Researcher: Our target is a ladderlectin-like protein from Percomorphaceae, perhaps just one domain of it. Its sequence: MFAGCTTGWTQFNGKCYIYEPRSMTYAEAEKNCQNKGANLASVHSDEEYKHLQNVVYQATNANGQAWIGGSDCQQKGVWFWSDGTTFDYAKWCRGQPDNFGGNQGCAYMNYGDYDCLDWDDGICATLFPSVCIKRP
The starting minibinder, 89 residues long: QLTPEEKLRKLERRFKLFEEQNDELRRALREARSRDGRRPAAIASLLRATSANAYFIYQMLLKLEEDYGMRGNAEFQSLSEKVIAFLAQ
How does this design sit on the target?

Modeller: Two of its helices lie across the target. On helix 1, binder E6 pairs with target R94, K10 forms salt bridges with target D98 and D120, and R14 forms one with D120. Further along, L17 and Q21 reach target F128 and L127. Helix 2 brings F56, M60 and L64 against target N103, I123 and F100. Every verdict on binding here comes from computed interface scores, not from laboratory measurements.

Researcher: Round 1 makes two neighboring replacements on helix 1, R13I+R14T. What do the arginines do beforehand?

Modeller: R13 rests against target D113. R14 hydrogen-bonds to target Q104 and the backbone of D121, besides its salt bridge to D120. The double replacement ranks worse, so the template stays as it is. The model finds no reliable placement for either new side chain. Losing two positive charges beside acidic residues probably hurts, though the pair can't be split.

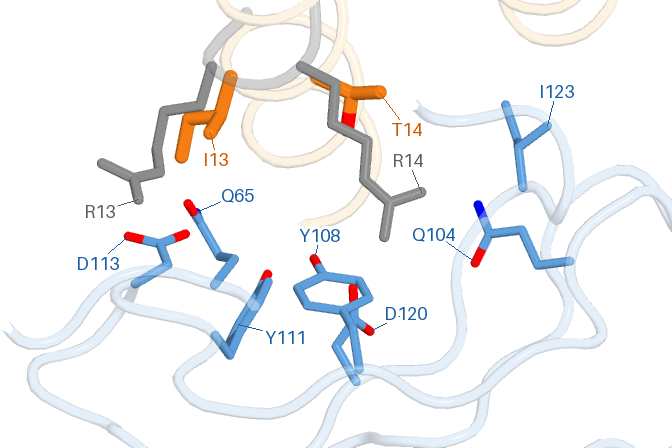
R13I+R14T with target residues including Q104, D113 and D120; old side chains are gray, new ones orange and the target's residues blue. Here and below, any dashes link polar atoms that lie close in one sampled model; the text goes by what most predictions agree on, which may be fewer bonds.

Researcher: Round 2 is R13M+Q59G. R13 again starts against target D113. What about Q59?

Modeller: Q59, on helix 2, has no lasting contact with the target. This pair ranks better and becomes the template. M13 still lies against target D113, and G59 touches nothing. Elsewhere, binder T50 gains target L127 while F18 loses T126. Those small shifts don't explain the gain.

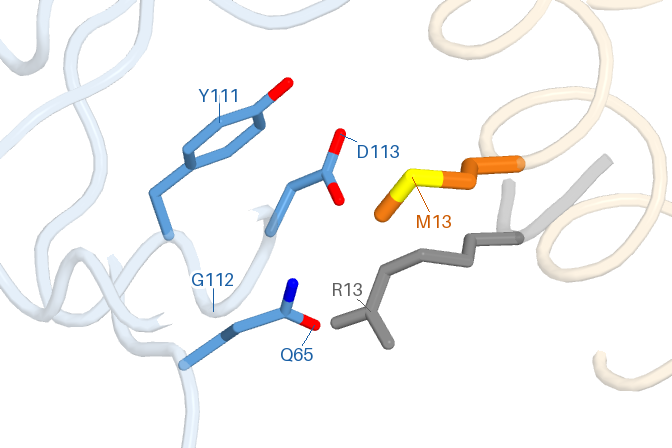
R13M beside target residues Y111, G112 and D113.

Researcher: Round 3 turns to helix 2 with A49I+M60Y. What is there to replace?

Modeller: A49 only brushes target A125, while M60 sits against target F100 and I123. The calculation disfavors the double replacement, and the template holds. Yet I49 now meets target T25 and A125, and Y60 lies against F100 and G101 with a hydrogen bond to the F100 backbone. Binder F18 regains T126, while L25 loses L127. The contacts look fuller, so they don't explain the result.

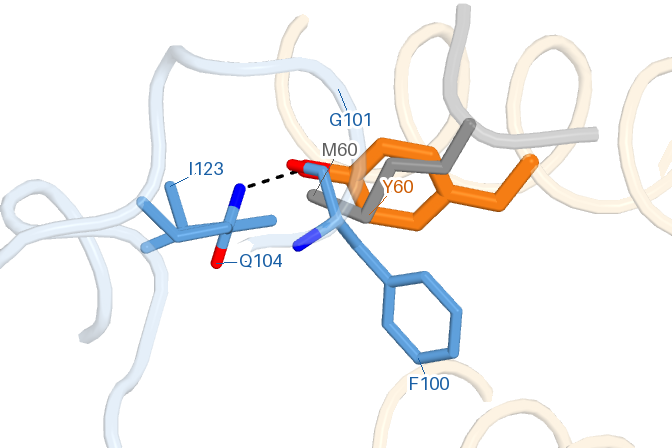
M60Y near target residues F100, G101 and I123.

Researcher: Round 4 reverses two charges, E6K+K10E. Which partners are involved?

Modeller: E6 has its salt bridge with target R94. K10 hydrogen-bonds to target Q96 and forms salt bridges with D98, D120 and D121. The swapped pair is predicted to bind far more weakly, so the template is unchanged. Neither new side chain gets a trustworthy position. The likely reason is repulsion: lysine now faces an arginine, and glutamate faces aspartates.

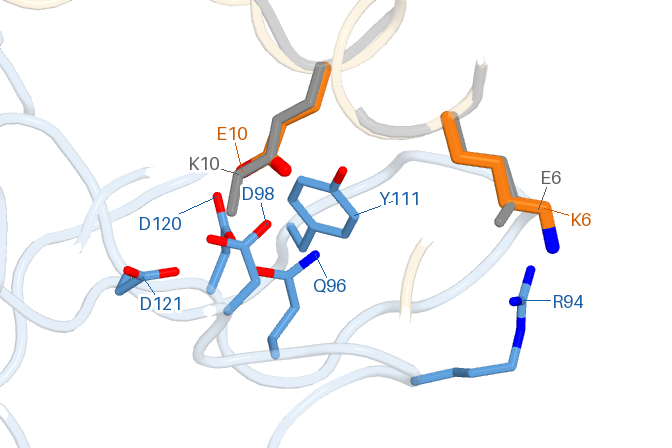
E6K+K10E, laid onto the earlier design's pose, with target residues R94, D98, D120 and D121.

Researcher: In round 5, K10L+T50I, position 10 becomes greasy instead of acidic. T50 starts against target L127, and K10 has the same partners as before. How does it fare?

Modeller: It ranks far worse, and the template stays. Again, neither replacement has a dependable placement. Leucine has no charge to offer target D98, D120 and D121, which probably matters, but T50I may share the blame.

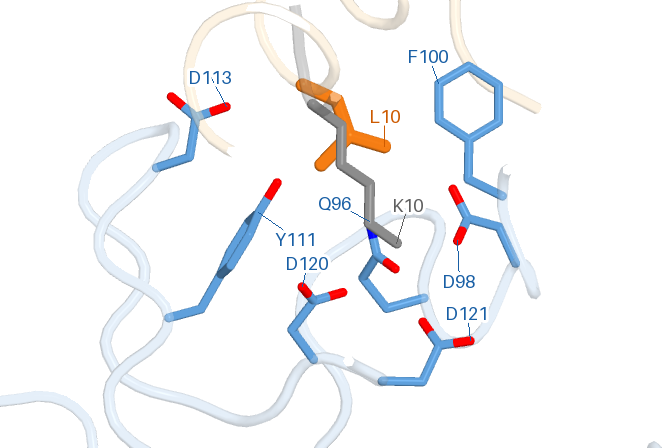
K10L among target residues D98, D120 and D121.

Researcher: Round 6 is R14N+L46V. What does each old side chain touch?

Modeller: R14 forms a salt bridge with target D120, hydrogen-bonds to the D121 backbone and rests against I123. L46 merely grazes target E28 and L127. The result is level with the template, which is kept. N14 only skims target I123, but V46 settles against L127, and binder K10 adds a hydrogen bond to the D121 backbone. Those gains may offset the lost arginine contacts.

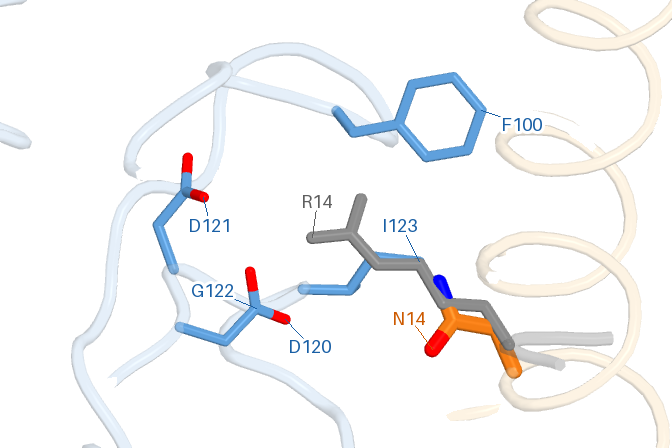
R14N near target residues D120, D121 and I123.

Researcher: Round 7 is R9E+M60I. R9 forms a salt bridge with target D113, and M60 lies against F100 and I123. What follows?

Modeller: The calculation strongly disfavors this pair, so nothing is carried forward. Neither side chain can be placed with confidence. Glutamate at 9 would set a negative charge near target D113, a plausible cause, but M60I is not tested separately.

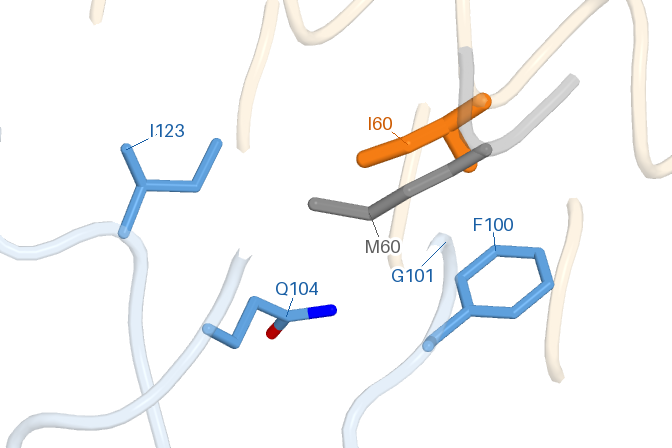
M60I near target residues F100, G101 and I123.

Researcher: Round 8 brings back A49I+M60Y and adds S45R. Does S45 touch anything?

Modeller: S45 has no stable contact; A49 and M60 start as in round 3. The triple ranks about even with the template, which stays. R45 forms a salt bridge with target E28. I49 reaches target T25 and L127, and Y60 meets F100, G101, N103 and I123. Binder E6 and R9 gain Y114, and F18 gains I123, while Q21 and L25 let go of L127. Round 3 was worse against this same template, so S45R seems to help here, probably through its opposite charge to E28.

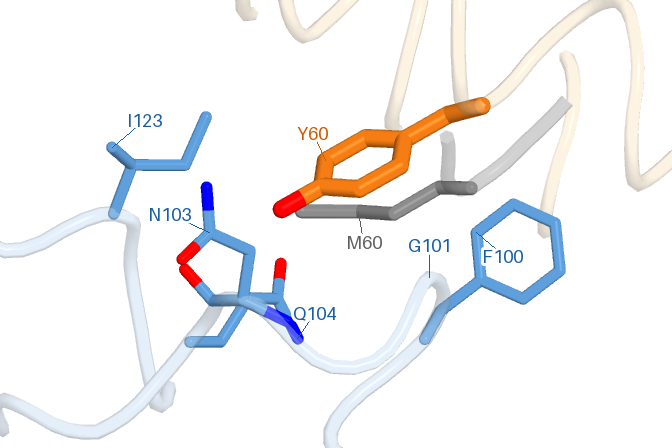
M60Y with target residues F100, G101, N103 and I123.

Researcher: Round 9 is E20R+A49I+F56E. What are the old contacts?

Modeller: E20 has none that last, A49 brushes target A125, and F56 rests against I123. The triple ranks better and becomes the template. R20 still touches nothing, I49 sits against target T25 and L127, and E56 hydrogen-bonds to N103. Binder F18 gains T126, L46 gains L127, and N53 hydrogen-bonds to the A125 backbone; Q21, L25 and T50 lose L127. A polar side chain plausibly suits N103, but the three replacements share the credit.

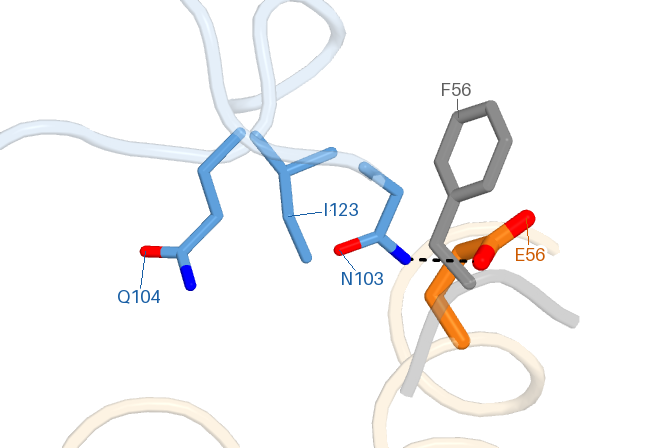
F56E beside target residues N103, Q104 and I123.

Researcher: Round 10 returns to the neighbors on helix 1 with M13R+R14F. What do they hold now?

Modeller: M13 lies against target D113. R14 hydrogen-bonds to target Q104 and the D121 backbone and forms a salt bridge with D120. The new pair is predicted to bind more tightly and is carried forward. R13 forms a salt bridge with target D113 and hydrogen-bonds to the Y111 backbone, while F14 lies against Y108 and G122. Binder L2 and K10 also gain contact with D98, and K10 hydrogen-bonds to the D121 backbone. Opposite charges at 13 and an aromatic neighbor at 14 are likely contributors, not separable here.

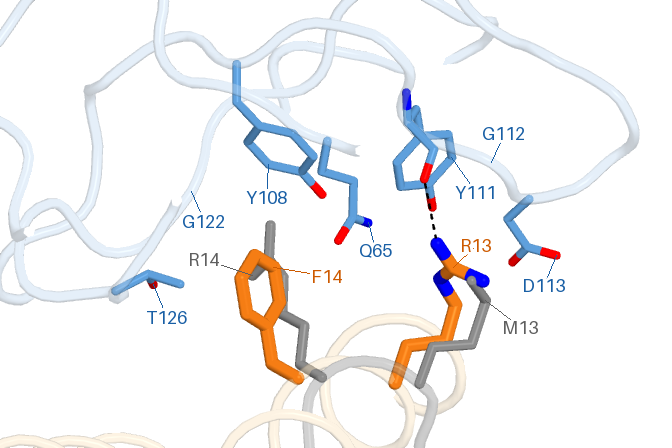
M13R+R14F with target residues Y108, D113 and G122.

Researcher: Round 11 is L11A+F18Y. L11 skims target F100, and F18 rests against I123 and T126. What changes?

Modeller: The ranking hardly moves, and the template stays. A11 keeps the same slight touch on target F100. Y18 stays against T126 and adds a hydrogen bond to it, while binder E56 gains I123. Tyrosine keeps the aromatic ring and adds a polar group, which may explain why position 18 accepts it.

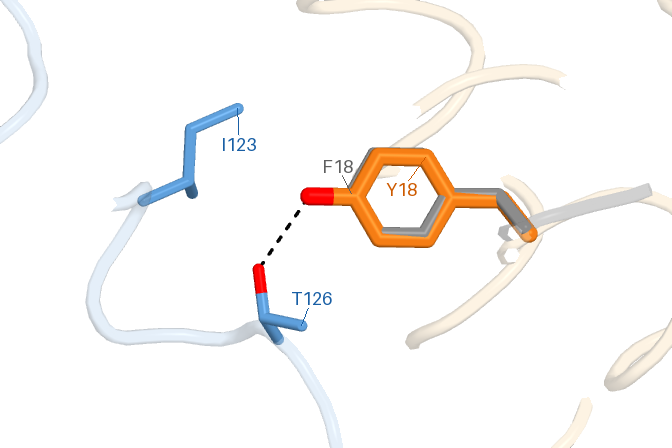
F18Y beside target residues I123 and T126.

Researcher: And round 12, E6V+F14Y?

Modeller: E6 starts in its salt bridge with target R94, and F14 against Y108 and G122. The pair ranks worse, leaving the template alone. V6 only grazes target Y114. Y14 turns to I123 and T126, with a hydrogen bond to the I123 backbone. Binder K10 loses its packing against D98, and M60 loses Q104. Valine can't pair with R94, a likely cost, though F14Y may contribute.

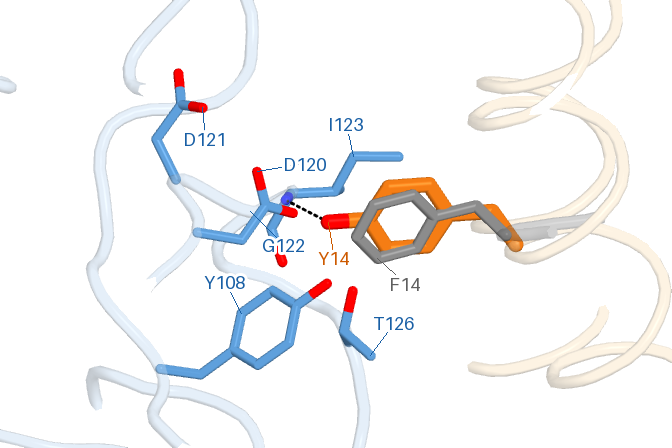
F14Y among target residues Y108, G122, I123 and T126.

Researcher: Round 13 also replaces E6, this time in L2S+E6Y. Where does L2 sit?

Modeller: L2 lies against target G95 and D98, and E6 still pairs with R94. The outcome is about even, so the template remains. S2 hydrogen-bonds to target D98. Y6 hydrogen-bonds to the R94 backbone and lies against Y114, while K10 loses its packing against D98. The new polar contacts may make up for the lost salt bridge.

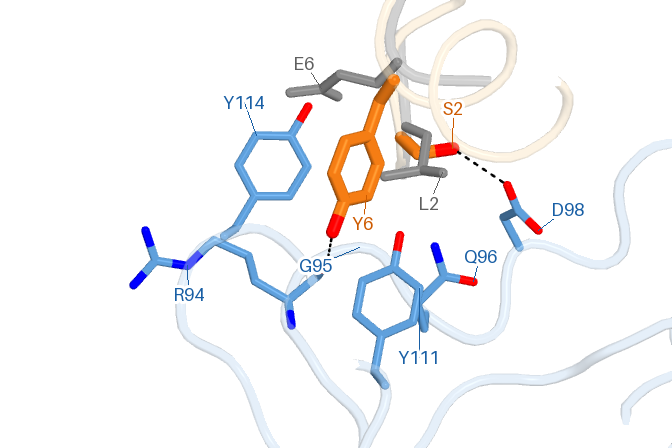
L2S+E6Y with target residues R94, D98 and Y114.

Researcher: Round 14 is K7A+K10Q. What do these lysines contact?

Modeller: K7 rests against target F100. K10 hydrogen-bonds to Q96 and the D121 backbone and forms salt bridges with D98, D120 and D121. The pair ranks far worse and is dropped. A7 still meets target F100, but Q10 keeps only a hydrogen bond to D120. Binder R13 loses its salt bridge with D113; T50 gains L127; R38 hydrogen-bonds to the S23 backbone but comes near target R22, another positive charge. The missing charge at 10 is the likeliest cause.

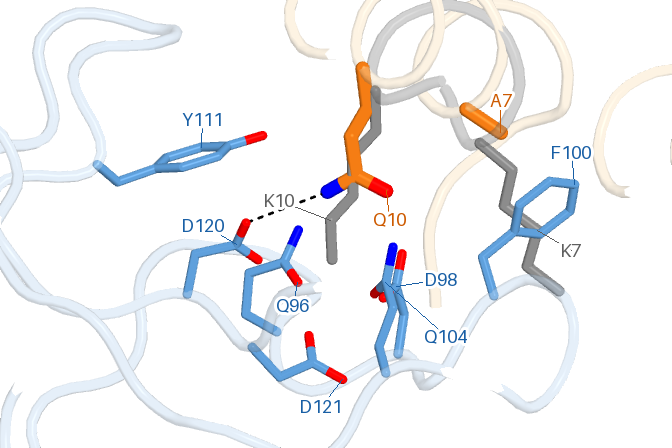
K7A+K10Q with target residues F100, D98, D120 and D121.

Researcher: Round 15 is R13K+F18E+E56Y. What is at stake?

Modeller: R13 has its salt bridge with target D113 and its hydrogen bond to the Y111 backbone. F18 rests against I123 and T126, and E56 skims N103 and I123. The triple ranks worse, and the template holds. K13 keeps the Y111 backbone bond but loses target D113; E18 barely reaches T126; Y56 lies against N103 and I123. Binder R9 loses Y114, and F14 loses Y108. Trading an aromatic for a charge at 18 may hurt, but the three changes are entangled.

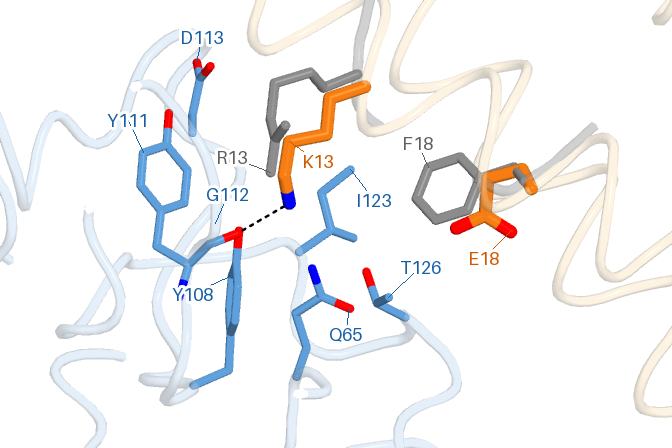
R13K and F18E near target residues Y111, D113, I123 and T126.

Researcher: Round 16 is F18Y+P40A. F18 has the same partners; does P40 have any?

Modeller: None that last. This pair is favored by the calculation and becomes the template. Y18 hydrogen-bonds to target T126 and rests against it, A40 touches nothing, and binder M60 loses I123. With L11A, F18Y was merely even, so the source of this gain is unclear.

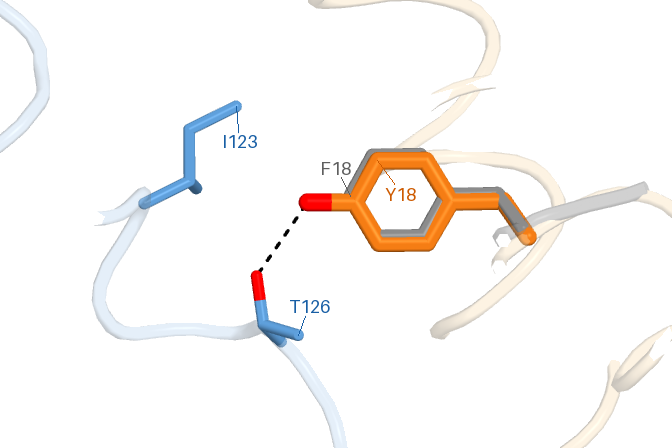
F18Y beside target residues I123 and T126, from the pair F18Y+P40A.

Researcher: Round 17 is K7F+K10H. K7 still sits against target F100. And K10?

Modeller: K10 hydrogen-bonds to target Q96, Q104 and the D121 backbone, with salt bridges to D98, D120 and D121. The replacement pair is predicted to bind far more weakly, so the template stands. F7 keeps target F100, but H10 only rests against Y111. Binder L2 loses D98, R9 loses its packing against D113, and M60 trades N103 for I123. Histidine, mostly neutral at ordinary pH, probably replaces lysine's charge poorly.

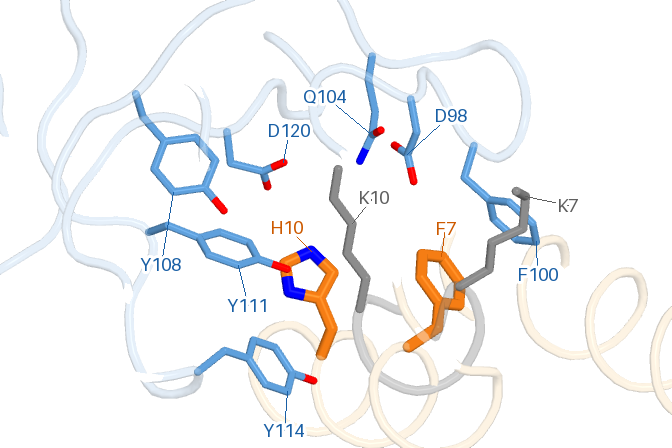
K7F+K10H with target residues D98, F100, Y111 and D120.

Researcher: Which design comes out best overall?

Modeller: The one from round 16, which ranks far better than the start. It carries R14F, F18Y, E20R, P40A, A49I, F56E and Q59G, with R13 restored. Its sequence: QLTPEEKLRKLERFFKLYERQNDELRRALREARSRDGRRAAAIASLLRITSANAYEIYGMLLKLEEDYGMRGNAEFQSLSEKVIAFLAQ

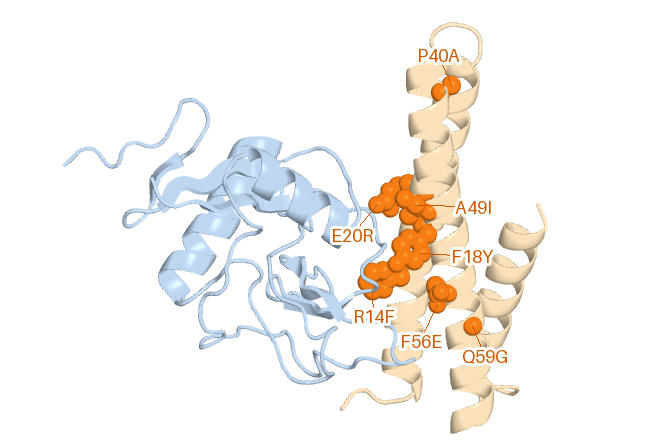
The whole complex, target pale blue and binder pale orange, with the side chains that differ from the start as orange spheres.

Researcher: What does this target want from a binder?

Modeller: Above all, the predictions favor a lysine at 10, facing target D98, D120 and D121. Acidic, greasy, amide and histidine replacements all rank far worse, though each has a companion change. Positive charge also looks useful at 9 and 13, near target D113; methionine at 13 is tolerated in one setting.

At 6, glutamate suits target R94. Tyrosine holds level in one pair, while lysine and valine appear in losing ones. Aromatic side chains seem to suit 14, near target Y108, and 18, near T126, where tyrosine adds a hydrogen bond.

On helix 2, the best design has isoleucine at 49 against target T25 and L127, glutamate at 56 for N103, and methionine at 60 by F100. The evidence for 49 is mixed, and no replacement at 60 has improved the ranking. What to avoid is clearest for charge: acids facing the target's aspartates, or a positive group facing R94.